Designing a minibinder for FliT

The target is the flagellar protein FliT from Pseudomonadota: MNQIFANLNKLENQMQAAFSNQSWDEVEGVDDSINQYCRELMSLVDRGQVDEADAKQAMDNVMALYRSLIELLKSRKDQAGSQLKRLQSEKEAIRQYSRSTFCK

The starting binder is: MSSRDVSPEVREAARRFIEEVLEIIRALRRAGGRDPAIADNPERNEFMIRWAIAELAREHGVSLETAREVVLDVLLEVLEEE

Computed backbone of the complex, before any changes:
Amino acid sequence: MNQIFANLNKLENQMQAAFSNQSWDEVEGVDDSINQYCRELMSLVDRGQVDEADAKQAMDNVMALYRSLIELLKSRKDQAGSQLKRLQSEKEAIRQYSRSTFCK
Amino acid sequence: MSSRDVSPEVREAARRFIEEVLEIIRALRRAGGRDPAIADNPERNEFMIRWAIAELAREHGVSLETAREVVLDVLLEVLEEE
């Protein structure tokens, strides 16, 4: 039970360190791992195997991490290229998620 | 049961959460011109939508099932406007 929360906390610390060191390969791997554990966490919530408040806190912690990373990225990035092309790709990715979560 | 049965206040909250999620995803895609792993992570996008569902349920006291229906309906609505 508490192992998933401990693993998420460790990964969040690793992400912050990887980001500060600009170790982008490590950022990719940690990002993958965080979201795999988040998917597992949601499965445990759906099955009633974890406390919903604890799960919510863990999700809020992950969101806070990504918010802070985005602020750092925004401070480094000037202008993006074609924003419309990227937006359409984002919509397609999100549509794929909507279909998959609908089926659980 | 359906997203039609929720108050306008709940739908408005769902829209605000969806807009925050989309802003984060767009920022990650803009940055991902140099780091595609950050930009193209569908598991992270899935997580952020699930976070919005949980946040709506927590803030307005609706079931996770109801929150899911509302968030996904509003998400599709927002995506069609663009």

All structures and outcomes here are computational predictions, and none has been tested by experiment.

The first variant, R30N/I38Y/A54Y, edits the binder's first helix, the following loop and its second helix. The old residues have no reliable contacts, because the starting design has no well-defined position on FliT. With these edits in place, the binder is predicted to bind about as well. Its placement remains uncertain, and the edits are dropped.

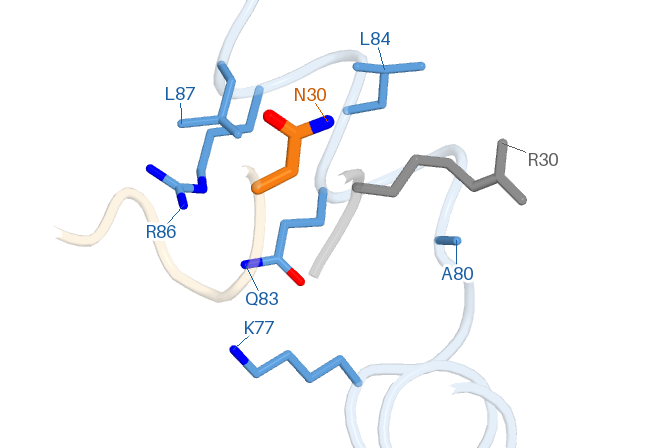
R30N, with the old side chain in gray, the new one in orange and target residues, including Lys77 and Gln83, in blue. These views use one predicted model apiece and draw its polar contacts as dashes; the discussion ignores those that don't recur across predictions.

R30G/E55D removes a side chain from the first helix and shortens one on the second, neither with a known partner. After these edits, predicted affinity is lower. There is still no dependable structure to explain why, and the starting design stays.

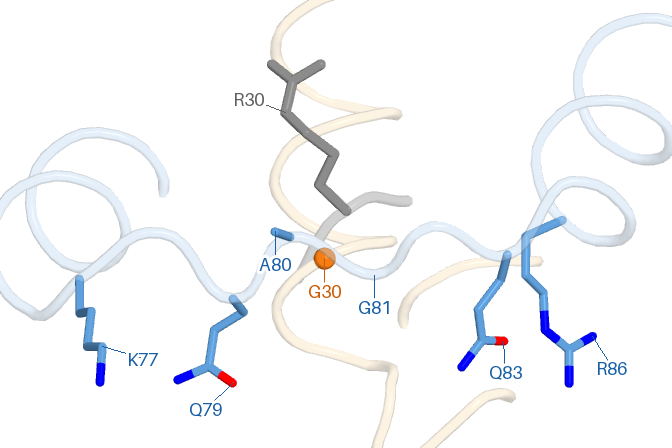
R30G near the target's Lys77, Ala80 and Gln83.

R26W/L79E changes the first and third helices, again where contacts are unknown. The variant's predicted affinity is roughly maintained. It finds no settled position either and is set aside.

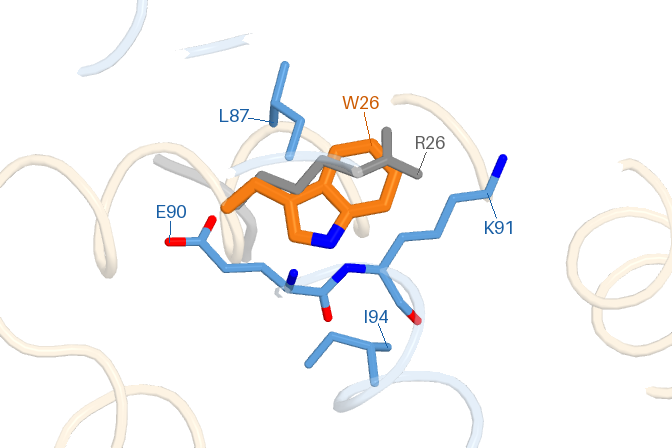
R26W near the target's Leu87, Glu90, Lys91 and Ile94.

G32M/A54L enlarges a loop glycine and a second-helix alanine, both without established partners. With these edits, the binder is predicted to bind far better and becomes the best design so far. It now docks in a definite place, with Met32 against the target's Val27 and Glu28, and Leu54 against its Glu52 and Lys56. Two well-separated hydrophobic anchors may hold it there, though their contributions cannot be separated.

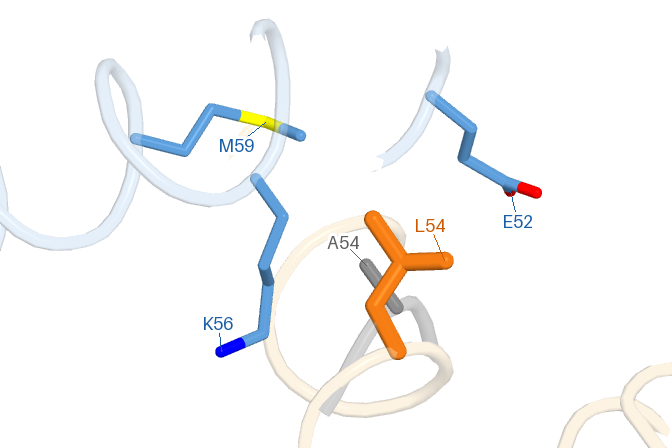
A54L beside the target's Glu52, Lys56 and Met59.

I24K/R50Q/E55L alters the first two helices. Binder Ile24 touches the target's Tyr66 and Ile70, Arg50 meets its Met42 and Asp46, and Glu55 forms a salt bridge with its Lys56. After these edits, computed affinity is much lower. The salt bridges to target Asp46 and Lys56 disappear, and the new lysine keeps Ile70 but loses Tyr66. Broken charge pairs and a charge on a hydrophobic patch may both contribute.

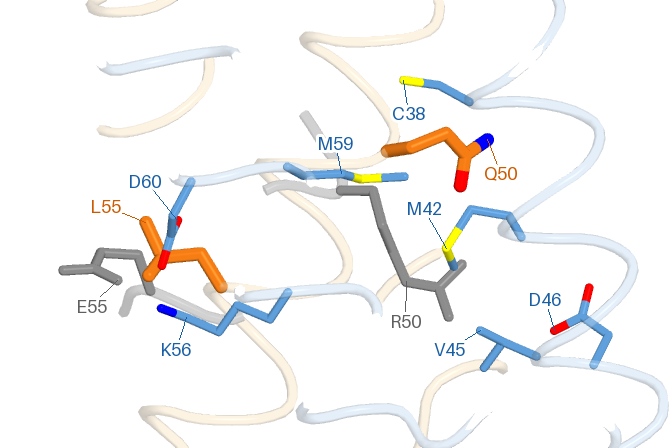
R50Q/E55L with the target's Met42, Asp46, Lys56 and Met59.

R34W/L54P replaces a loop arginine paired with the target's Glu28 and the leucine resting on its Glu52 and Lys56. Predicted affinity decreases sharply, and the binder no longer docks reliably. Proline probably disrupts the second helix, although losing the arginine could also matter.

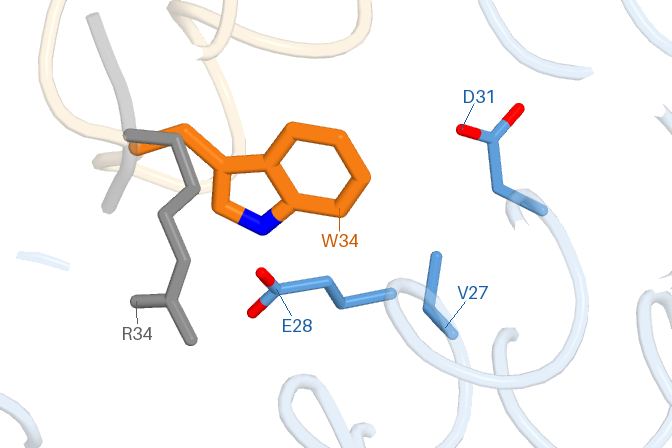
R34W near the target's Val27, Glu28 and Asp31.

L28F/D35R/F47M spans the first helix, loop and second helix. Binder Leu28 touches the target's Tyr66, Asp35 has no consistent partner, and Phe47 sits among its Cys38, Met42, Met59 and Val62. With these edits, the binder is expected to bind better, and all are carried forward. In a shifted pose, Phe28 also reaches the target's Ile70, and Met47 trades its Met42 for Tyr66. Binder Arg35 lies against the target's Trp24 and pairs with its Asp25 and Glu28, an acidic patch that plausibly suits arginine better than aspartate.

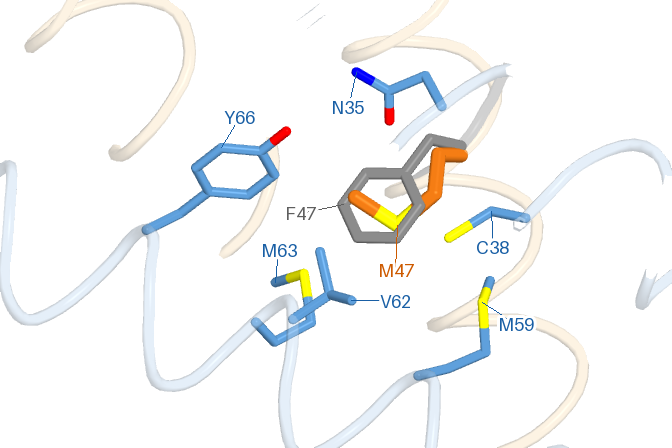
F47M among the target's Cys38, Met59, Val62 and Tyr66.

A31F/R58E changes a first-helix alanine touching the target's Leu73 and a second-helix arginine beside its Ala53 and Lys56. After these edits, predicted affinity is higher, making this the best design so far. Phe31 spreads across the target's Leu73, Lys74 and Lys77, while Glu58 forms a salt bridge with its Lys56. Broader packing and better-matched charge together seem to outweigh a lost bridge between binder Glu46 and target Arg39.

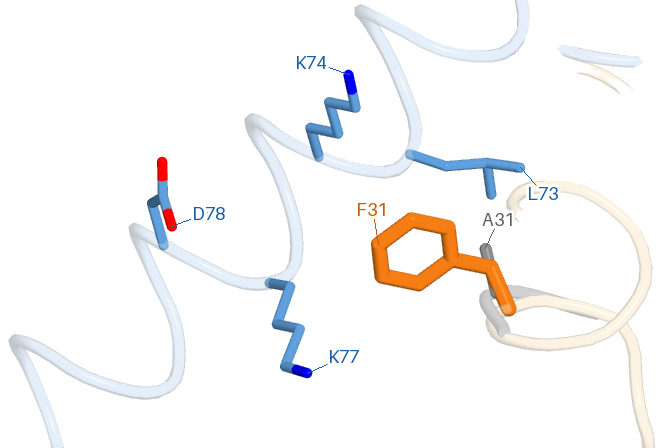
A31F beside the target's Leu73, Lys74 and Lys77.

M32G/W51F edits the loop methionine, now against the target's Trp24 and Leu73, and a second-helix tryptophan that touches its Met59 and Met63 and hydrogen bonds to its Asp60. Modelled affinity decreases greatly. The binder shifts, and Gly32 only grazes the target's Leu73. Phe51 still meets both target methionines but cannot donate the hydrogen bond. Either loss could account for the drop.

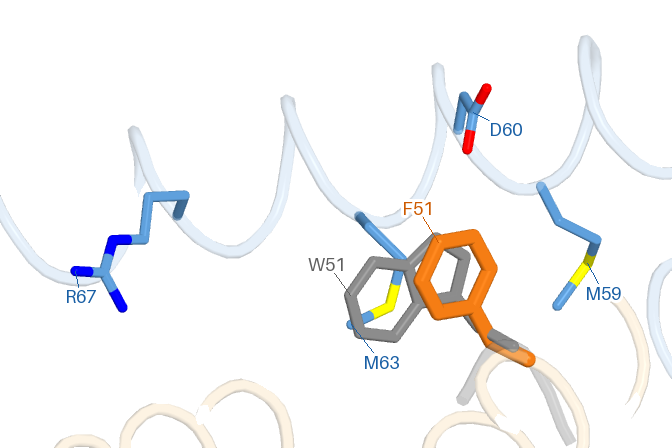
W51F with the target's Met59, Asp60 and Met63.

R30G/L54I removes an arginine that just brushes the target's Lys77 and reshapes the leucine now contacting its Met42, Lys56 and Met59. With these edits, the binder is predicted to bind about the same, so they are not kept. Gly30 has no steady partner, and Ile54 retains the target's Met42 and Lys56. The arginine appears dispensable, and isoleucine seems an adequate substitute for leucine.

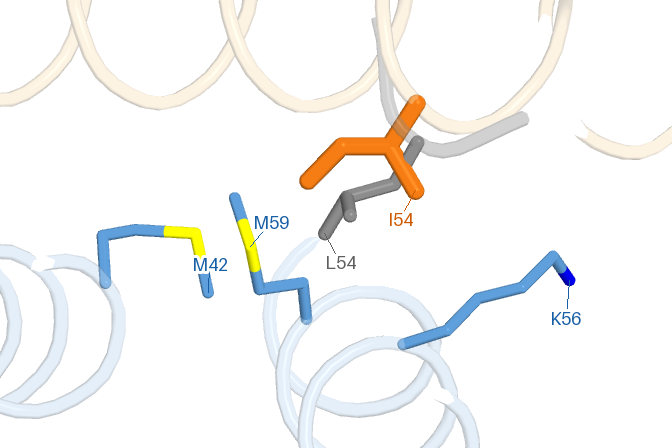
L54I beside the target's Met42, Lys56 and Met59.

M32G/I38F/N41S reworks the loop. Met32 touches the target's Trp24 and Leu73, Ile38 its Trp24, Val27 and Glu28, and Asn41 hydrogen bonds to its Asp31 and Asp32. After these edits, predicted affinity is lower. The pose shifts, with Phe38 meeting the target's Phe19, Val27 and Asp31, while Gly32 and Ser41 make only faint contact. Lost hydrogen bonds and less cover for target Trp24 are likely costs.

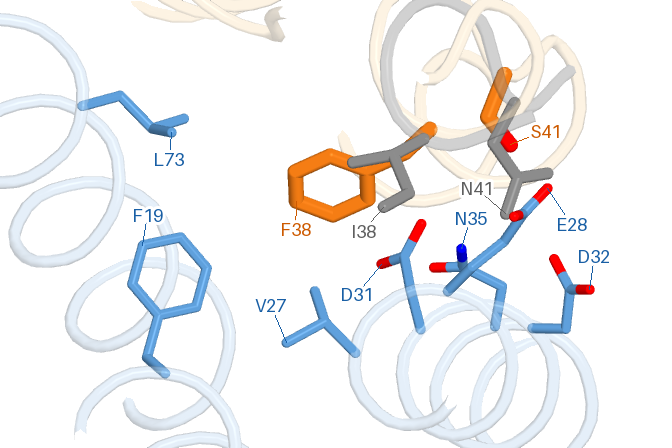
I38F/N41S near the target's Phe19, Val27, Asp31 and Asp32.

A27S/L54G changes a first-helix alanine against the target's Ile70 and the leucine on its Met42, Lys56 and Met59. The variant's predicted affinity falls steeply. The binder adopts a different pose, in which Ser27 still meets target Ile70 but Gly54 holds nothing. Glycine probably both removes an anchor and loosens the helix, though the serine may contribute.

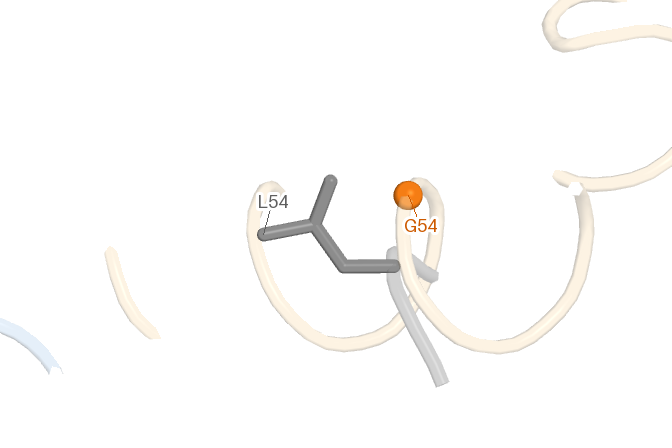
L54G, with no target residue close enough to draw.

F28V/R35E/E43D edits the phenylalanine on the target's Tyr66 and Ile70, the arginine paired with its Asp25 and Glu28, and a second-helix glutamate paired with its Arg39. With these edits, the binder is expected to bind far worse. Asp43 keeps its salt bridge, but Val28 loses target Tyr66 and Glu35 loses both charge pairs. Reduced packing and an acid facing acids are the likelier causes.

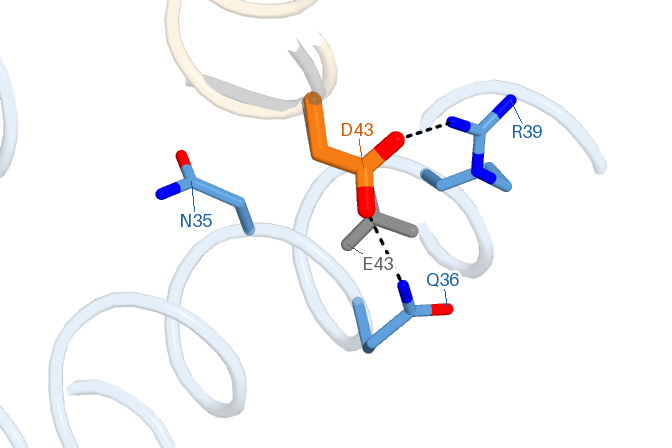
E43D beside the target's Asn35, Gln36 and Arg39.

R44Q/L64I replaces a second-helix arginine that pairs with the target's Asp31 and leans on its Tyr66, plus a third-helix leucine touching its Glu52. After these edits, computed affinity is far lower. Gln44 has no lasting contact, Ile64 scarcely reaches the target, and the binder shifts. The arginine's combination of charge and reach may help fix the pose.

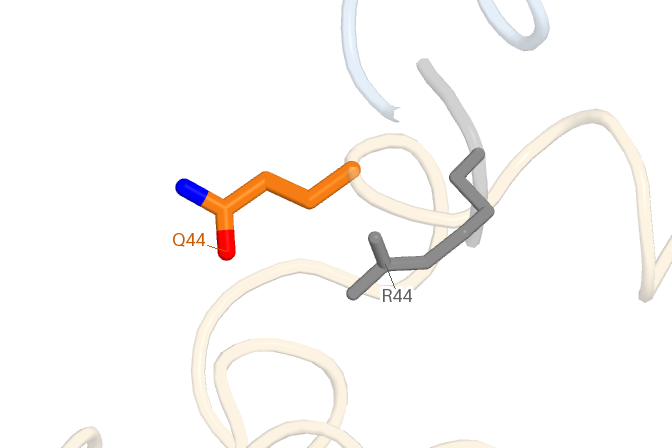
R44Q, with no target residue near enough to show.

I24K/E43F/L64I changes an isoleucine now only skimming the target's Met63, Tyr66, Arg67 and Ile70, the glutamate paired with its Arg39, and the leucine on its Glu52. Predicted affinity decreases. Ile64 keeps its contact, but Phe43 touches target Arg39 without a salt bridge, and Lys24 lies against target Arg67 and Ile70. Poorer charge matching is a plausible explanation.

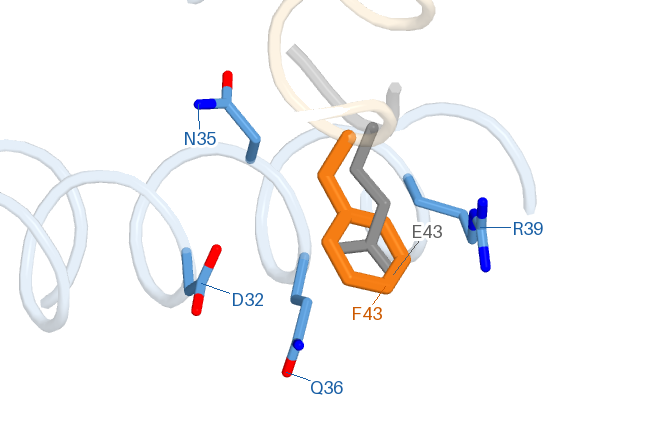
E43F near the target's Asp32, Asn35 and Arg39.

I24A/E55R shrinks that same isoleucine and reverses the charge of a glutamate paired with the target's Lys56 but close to its Asp60. With these edits, the binder is predicted to bind about equally well, and the best design so far stands. Both new residues make only light contact, and salt bridges to target Lys56 and Arg67 vanish. Relief of repulsion and new packing by binder Met47 and Met48 may compensate.

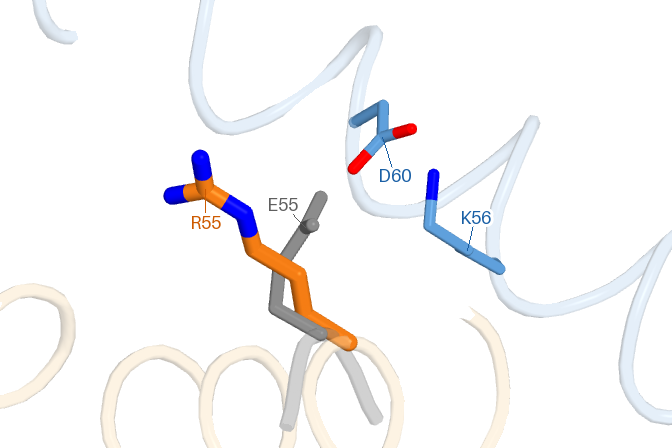
E55R with the target's Lys56 and Asp60.

R44W/L54A/L64I replaces the arginine on the target's Asp31 and Tyr66, the leucine on its Met42, Lys56 and Met59, and the leucine on its Glu52. The variant's modelled affinity decreases sharply. The binder docks differently, with Trp44 among the target's Cys38, Met59, Val62 and Met63, while Ala54 and Ile64 lose steady contact. The new packing apparently cannot replace the old anchors.

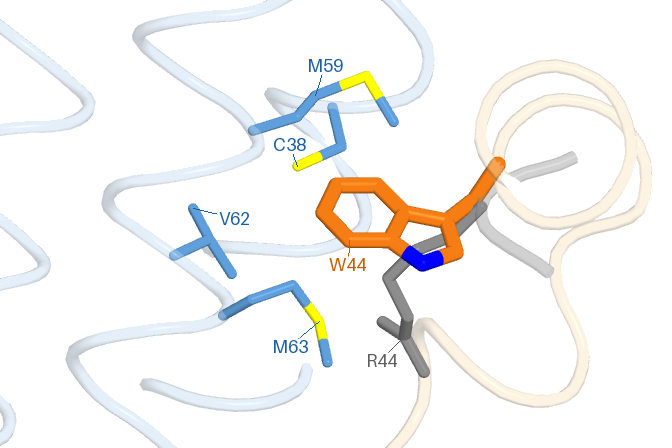
R44W among the target's Cys38, Met59, Val62 and Met63.

The best design overall carries L28F/A31F/G32M/D35R/F47M/A54L/R58E. It has a confidently modelled interface and is predicted to bind far better than the start.

Its sequence is: MSSRDVSPEVREAARRFIEEVLEIIRAFRRFMGRRPAIADNPERNEMMIRWAILELAEEHGVSLETAREVVLDVLLEVLEEE

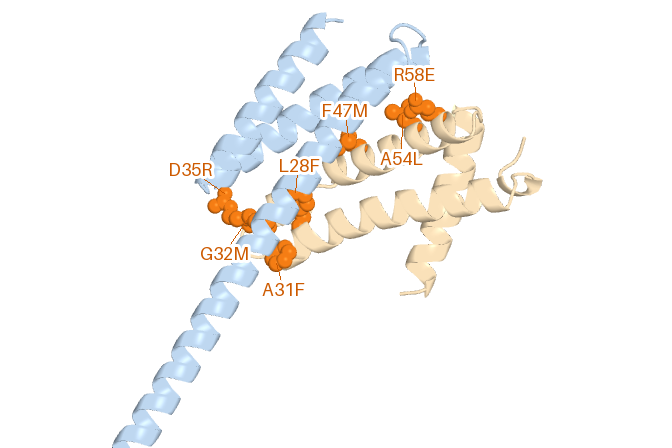
The final complex, with the target in pale blue, the binder in pale orange and side chains that differ from the start as orange spheres.

The predictions favor hydrophobic side chains spread along FliT's helices. Binder Phe28 and Phe31 cover the target's Tyr66, Ile70 and Leu73, and Met32 and Ile38 meet its Trp24. Binder Met47, Trp51 and Leu54 gather around target Met59, with leucine or isoleucine preferred at position 54. They also favor complementary polar groups: binder Arg35, Asn41 and Arg44 face the target's acidic Asp25, Glu28, Asp31 and Asp32, while Glu43 and Glu58 pair with its Arg39 and Lys56.

Because edits always come in groups, these preferences are inferences. Binder positions 30 and 55 tolerate some change, and position 24 accepts alanine, though both variants with lysine there fare worse. The predictions argue against proline or a tiny residue at 54, glycine at 32, a smaller side chain at 28, an acid at 35 and giving up the arginine at 44.